# Fitting a nanobody to a DUF4440 domain

A histidine, able both to pack with its ring and to form hydrogen bonds, sits on a strand in the binding site of this target, a DUF4440 domain-containing protein from Cytophagales.

Target: MTAIQEVEQLERQRFAAQISKDYAVLEKIFADDLVYTHSNGHQDSKASYIASIRAGQSRYDQVDIEALSIRPYNDERTALVNGTVRIDLGPGPDGQPLTTRIKYAVVYIKNPQGWQLVLWHAQKQAS

Starting nanobody: EVQLVESGGGLVQAGGSLRLSCAASGSISSIDIMGWYRQAPGKQRVVVASIEDDGSILYSNSVKGRFTISRDNAKNTVYLQMNSLKPEDTAVYYCWLFSESHGLYWGQGTQVTVSS

Every structure and binding outcome here was computed, not measured. Numbering is sequential along each chain, rather than by an antibody scheme, and residues are the binder's unless marked as the target's.

## CDR3 and the target's strands

Step 1 made F98M and S101N, and the binder was predicted to attach less firmly than the starting design. F98 had filled a hydrophobic patch of target Y60, I87, L89, T100 and I102, while S101 lay against target H38. The variant could not be placed reliably. Flexible methionine may cover the patch less well than a flat ring, though S101N could also have contributed.

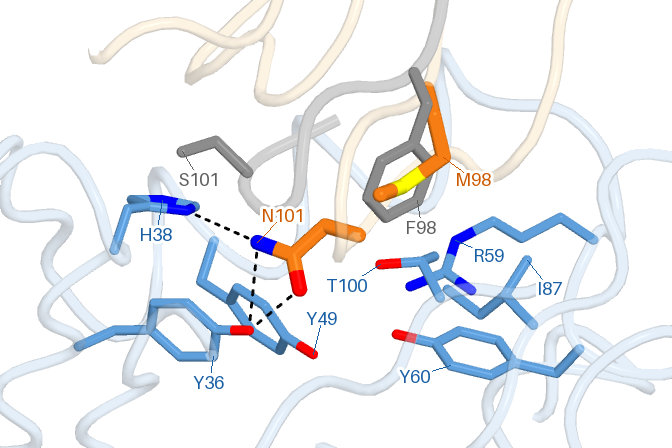
F98M and S101N near target H38, Y60 and I87, with old side chains gray, new ones orange and target residues blue. In every panel, a dashed line is a polar contact in that particular model; some don't hold up in repeat predictions, and the text doesn't count them.

Step 2, S30D with D53F, was predicted to be roughly affinity-neutral and was not kept. Position 30 moved from target N40 to target H38. F53 met target N40 and gave up the salt bridge to target K124, but D32 formed one instead, perhaps compensating.

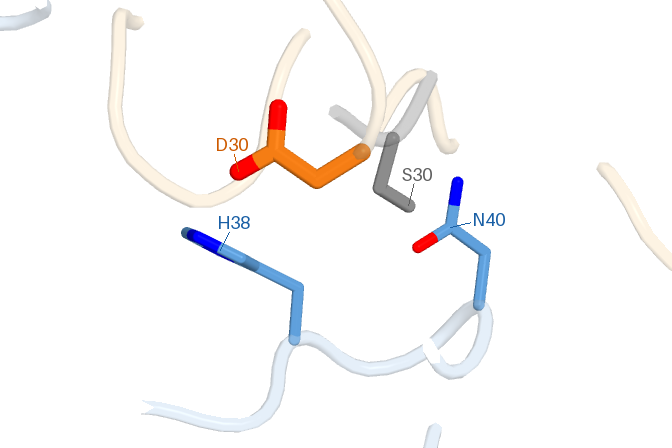
S30D near target H38 and N40, with the old binder laid onto the new pose.

After S30N, F98L and S99T in step 3, modelled binding was worse than that of the best design so far, still the starting one. S30 had touched target N40, and S99 had only grazed target Y60. No dependable pose emerged, but leucine may have been too small to replace F98.

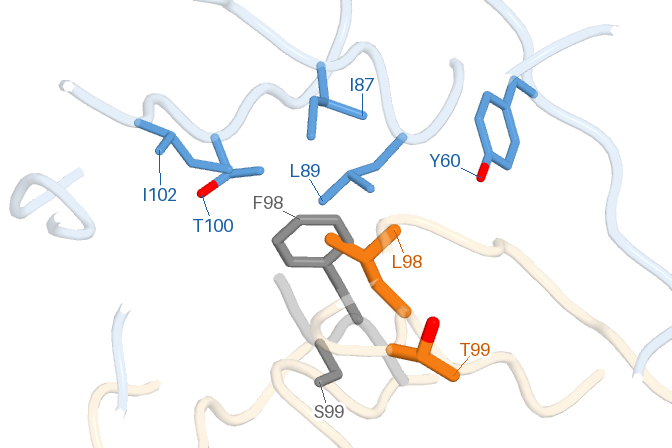
F98L and S99T near target Y60, I87, L89, T100 and I102.

Step 4 paired L58F with E100N, and the predicted outcome was a loss of affinity. L58 had rested on target P93 and L98, while E100 hydrogen-bonded to target H38, W120 and the S39 backbone. The new pose was uncertain, but a shorter, uncharged asparagine would plausibly struggle to keep that network.

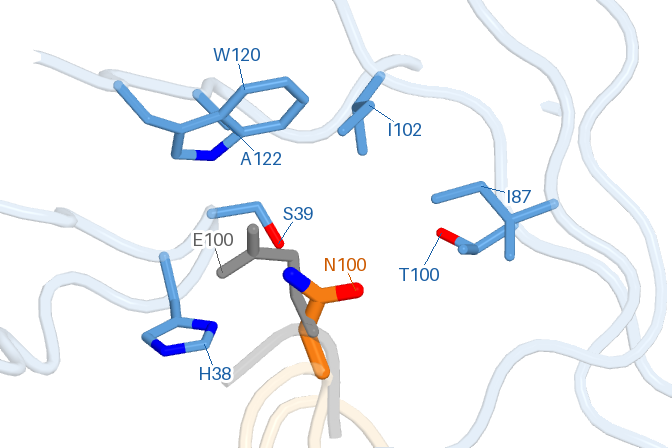
E100N near target H38, S39, W120 and A122.

With D32Y and S101G in step 5, the modelled binder held the target about as firmly, and neither edit was kept. Position 32 went from brushing target S39 to leaning on target K124. Position 101 traded contact with target H38 for a backbone hydrogen bond to target Y49. E100 lost its hydrogen bond to target W120, so gains and losses may have cancelled.

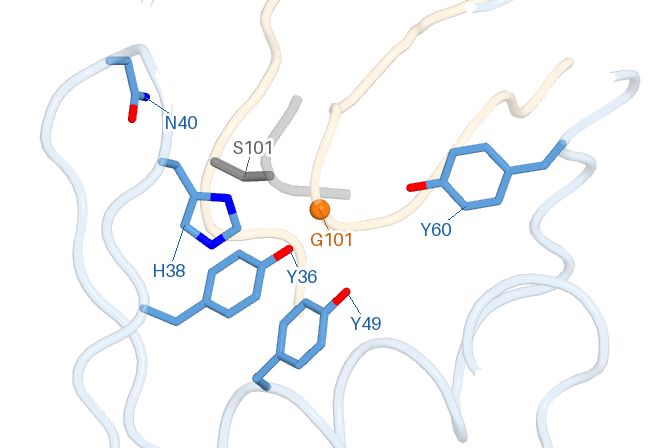
S101G near target H38, N40 and Y49.

The I33T, F98Y and L104G variant of step 6 was predicted to bind worse. I33 had contacted target T100, and L104 had covered target L89 while pairing backbones with target R59. The variant had no trustworthy pose. Trimming two hydrophobic side chains and adding a hydroxyl to the nonpolar patch could each have hurt.

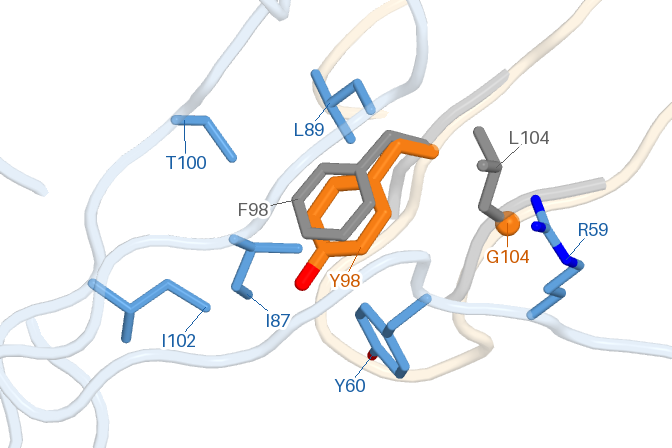
F98Y and L104G near target R59, Y60 and L89, with the variant laid onto the earlier design's pose.

## The histidines and neighbouring loops

Carrying L58F, S101Q and H102L in step 7, the binder was predicted to attach far more firmly, and it became the best design so far. Where serine had met only target H38, Q101 also lay against target H42 and hydrogen-bonded to target N40 and H42. Its longer reach and amide tip seem suited to this polar cluster.

H102 had only skimmed target S52 and S58, whereas L102 formed a backbone hydrogen bond with target R59. F58 kept contact with target L98. No edit can take sole credit, although the presence of L58F here points to E100N as the likelier problem in step 4.

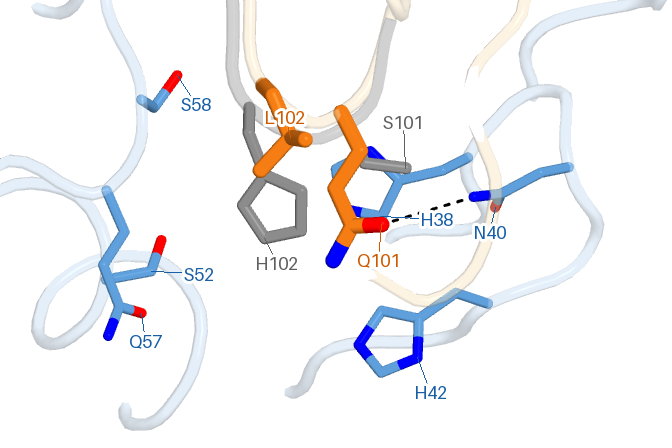
S101Q and H102L near target H38, N40, H42 and S58.

Step 8, S29F with L102Q, was predicted to be strongly affinity-reducing. Position 29 exchanged a hydrogen bond to target N40 for contact with target S52, and the backbone bond of position 102 moved from target R59 to target S58. Hydrogen bonds from Q101 to target N40 and from E100 to target W120 also vanished. New ones formed nearby but apparently did not compensate.

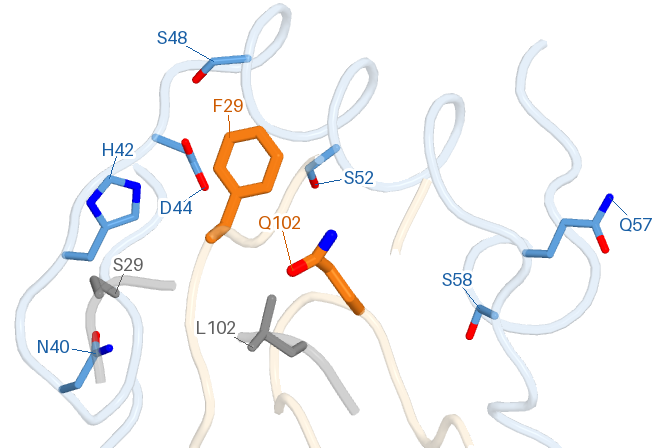
L102Q and S29F near target N40, H42, S52 and S58.

After I33T and F58N in step 9, computed binding was far worse than that of the best design so far. The old side chains had rested on target T100 and L98 respectively. No reliable pose was found, but smaller, polar replacements would probably bury those surfaces poorly.

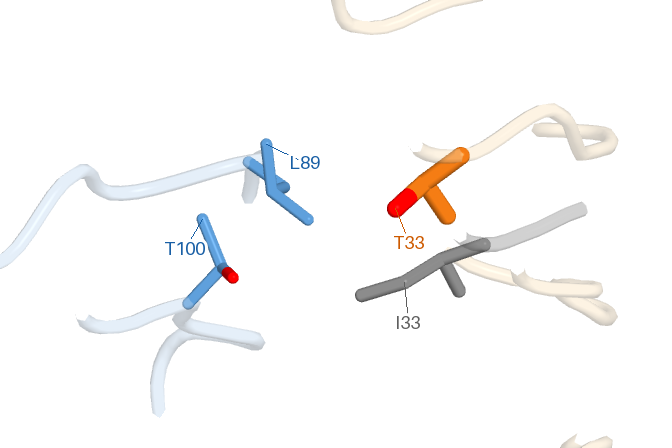
I33T near target L89 and T100.

Step 10 combined E52D and Y105N. The predicted outcome was a gain of affinity, and both edits were carried forward. Position 52 only grazed target S127, before and after. Y105 had leaned on target R59 and hydrogen-bonded to the backbone of target G56, while N105 hardly reached either. Elsewhere, S29 settled against target N40 and E100 eased away from target S39. These contacts do not explain the gain.

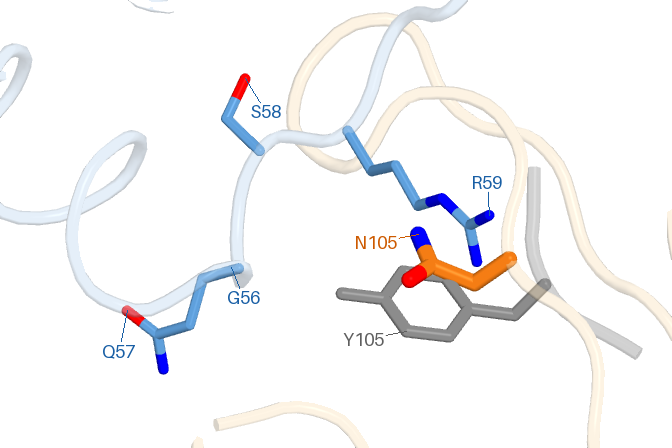
Y105N near target G56, Q57, S58 and R59.

## CDR2, CDR3 and the target's C-terminal end

With D53T, F98I and S99R in step 11, the modelled binder held the target far less firmly. The edits removed a charge paired with target K124, took the ring from the hydrophobic patch and put a bulky cation near target Y60. Without a dependable pose, the cause remained open.

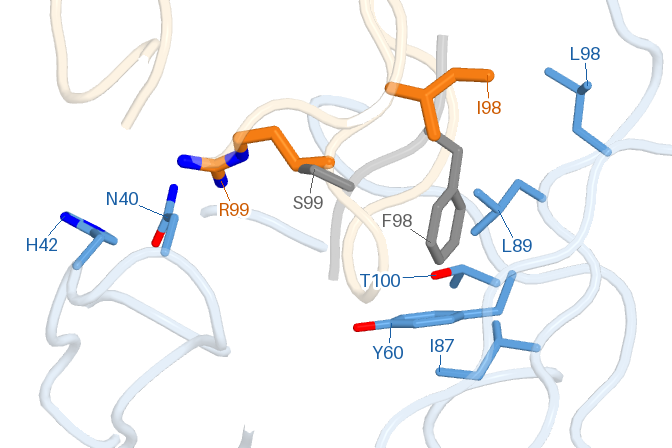
F98I and S99R near target Y60, I87, L89 and T100.

For the D52Q, D54I and E100Q variant of step 12, predicted binding was worse, and the pose changed. Position 52 stayed marginal, while position 54 swapped a hydrogen bond to target S127 for contact with target K124. Q100 still hydrogen-bonded to target H38 and S39 but left target I102, W120 and A122. As in step 4, an amide may have been a poor substitute for the carboxylate.

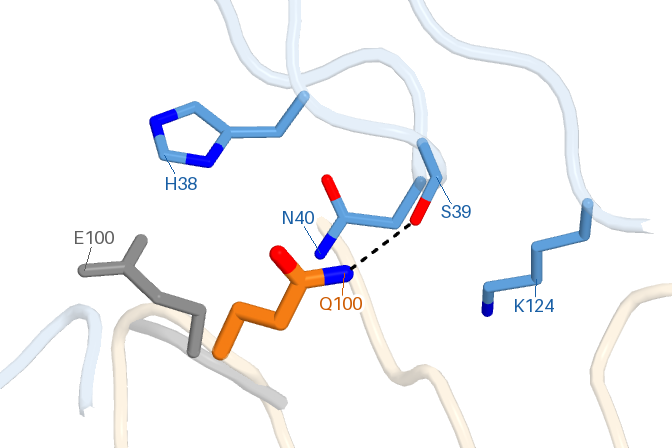
E100Q near target H38, S39 and N40, with the old binder laid onto the new pose.

Carrying D52E, D54S and L104T in step 13, the binder was expected to attach far less firmly. E52 found no lasting partner, and S54 lacked the hydrogen bond to target S127. T104 lost both the backbone pairing with target R59 and close contact with target L89. Framework residues Y37, Q44 and V47 also lost contacts along target L89 to P91, suggesting that this flank had loosened.

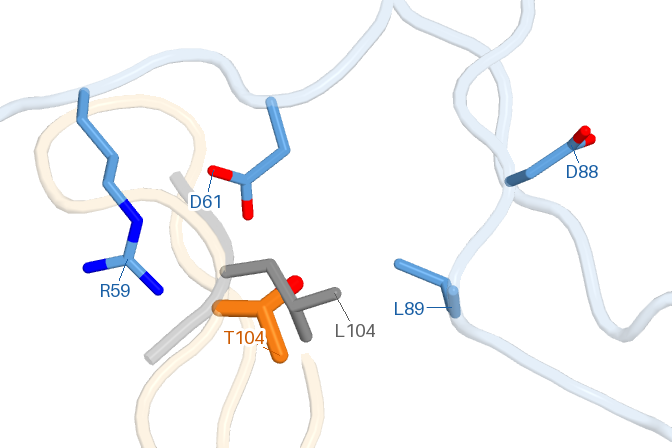
L104T near target R59, D61, D88 and L89.

Step 14 brought S30N, D52T and Q101V, together predicted to be strongly affinity-reducing. The backbone of S30 had bonded to target N40, while D52 had made little contact. The new arrangement was uncertain, but valine's side chain cannot supply glutamine's hydrogen bonds to target N40 and H42.

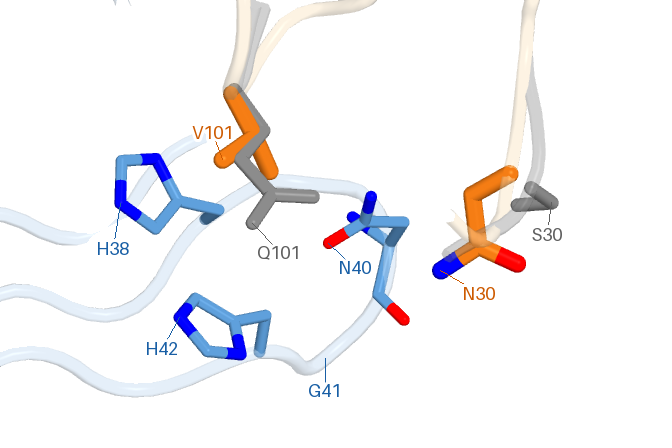
Q101V and S30N near target H38, N40 and H42, with the variant laid onto the earlier design's pose.

After S29E, F58K and G103L in step 15, modelled binding was far worse than that of the best design so far. The pose shifted. L103 pressed on target R59, which glycine had only brushed, but E29 and K58 nearly lost touch with target N40 and L98 respectively. Lysine may suit that leucine poorly, and bulk at position 103 may have displaced the binder.

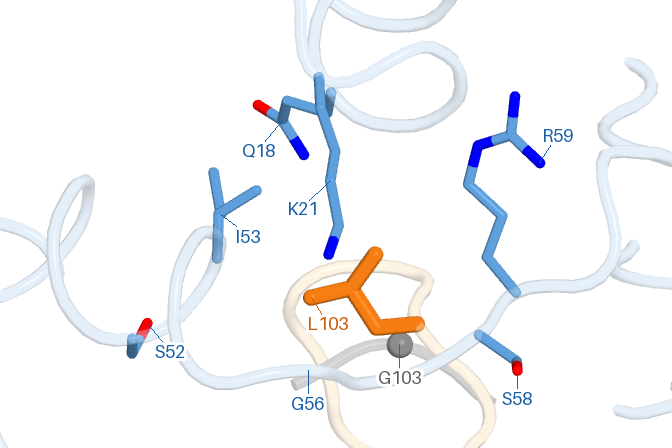
G103L near target G56, S58 and R59, with the old binder laid onto the new pose.

Step 16 made D54N and F98M, and the predicted outcome was a large loss of affinity. D54 had hydrogen-bonded to target S127, and F98 had spanned the hydrophobic patch. As in step 1, the variant could not be placed reliably, casting suspicion on the shared F98M.

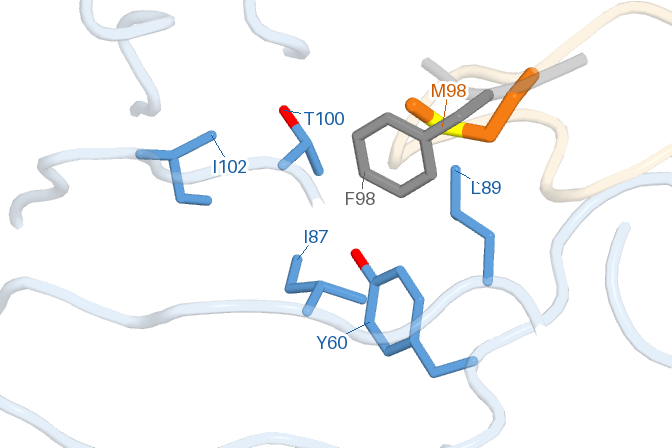
F98M near target Y60, I87, L89, T100 and I102.

With D52E and Q101G in step 17, the modelled binder held the target far less firmly. E52 again had no stable contact, and D54 lost its bond to target S127. G101 kept the backbone hydrogen bond to target S58 but none of glutamine's contacts with target H38, N40 and H42. Either edit could have contributed.

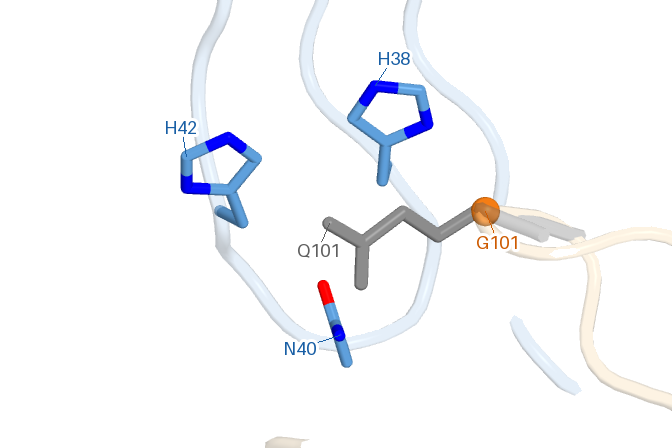
Q101G near target H38, N40 and H42.

## The interface as a whole

The best design overall came from step 10 and carried E52D, L58F, S101Q, H102L and Y105N. It was predicted to bind far better than the start, with a confidently modelled interface.

Final nanobody: EVQLVESGGGLVQAGGSLRLSCAASGSISSIDIMGWYRQAPGKQRVVVASIDDDGSIFYSNSVKGRFTISRDNAKNTVYLQMNSLKPEDTAVYYCWLFSEQLGLNWGQGTQVTVSS

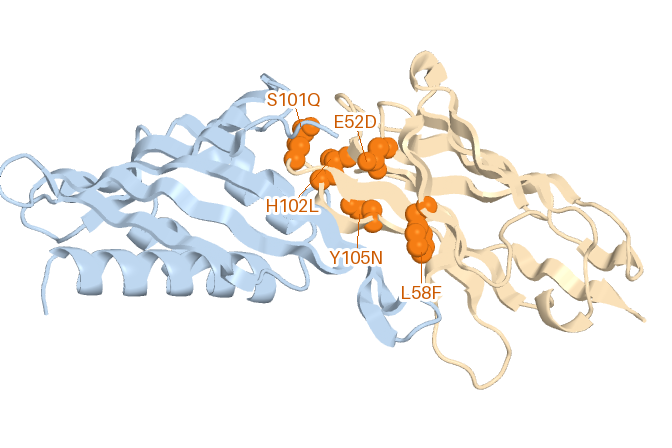
The final complex, with the target pale blue, the binder pale orange and side chains that differ from the start as orange spheres.

Because edits always came in groups, preferences at single positions are inferences. In CDR3, the predictions favored phenylalanine at 98 for the hydrophobic patch, glutamate at 100 for target H38 and W120, and glutamine at 101 for target N40 and H42. They also favored leucines at 102 and 104, whose backbones paired with target R59.

Around that core, they favored hydrophobic side chains at 33 and 58, facing target T100 and L98, and acidic ones near target K124 and S127. Framework Y37, Q44 and V47 supported the flank along target L89 to P91. D52 and N105 were favored as a pair, for no evident structural reason.

The predictions argued against replacing F98, even with tyrosine, against neutralizing E100 or shortening Q101, and against putting small or polar side chains at binder positions 33, 58 and 104.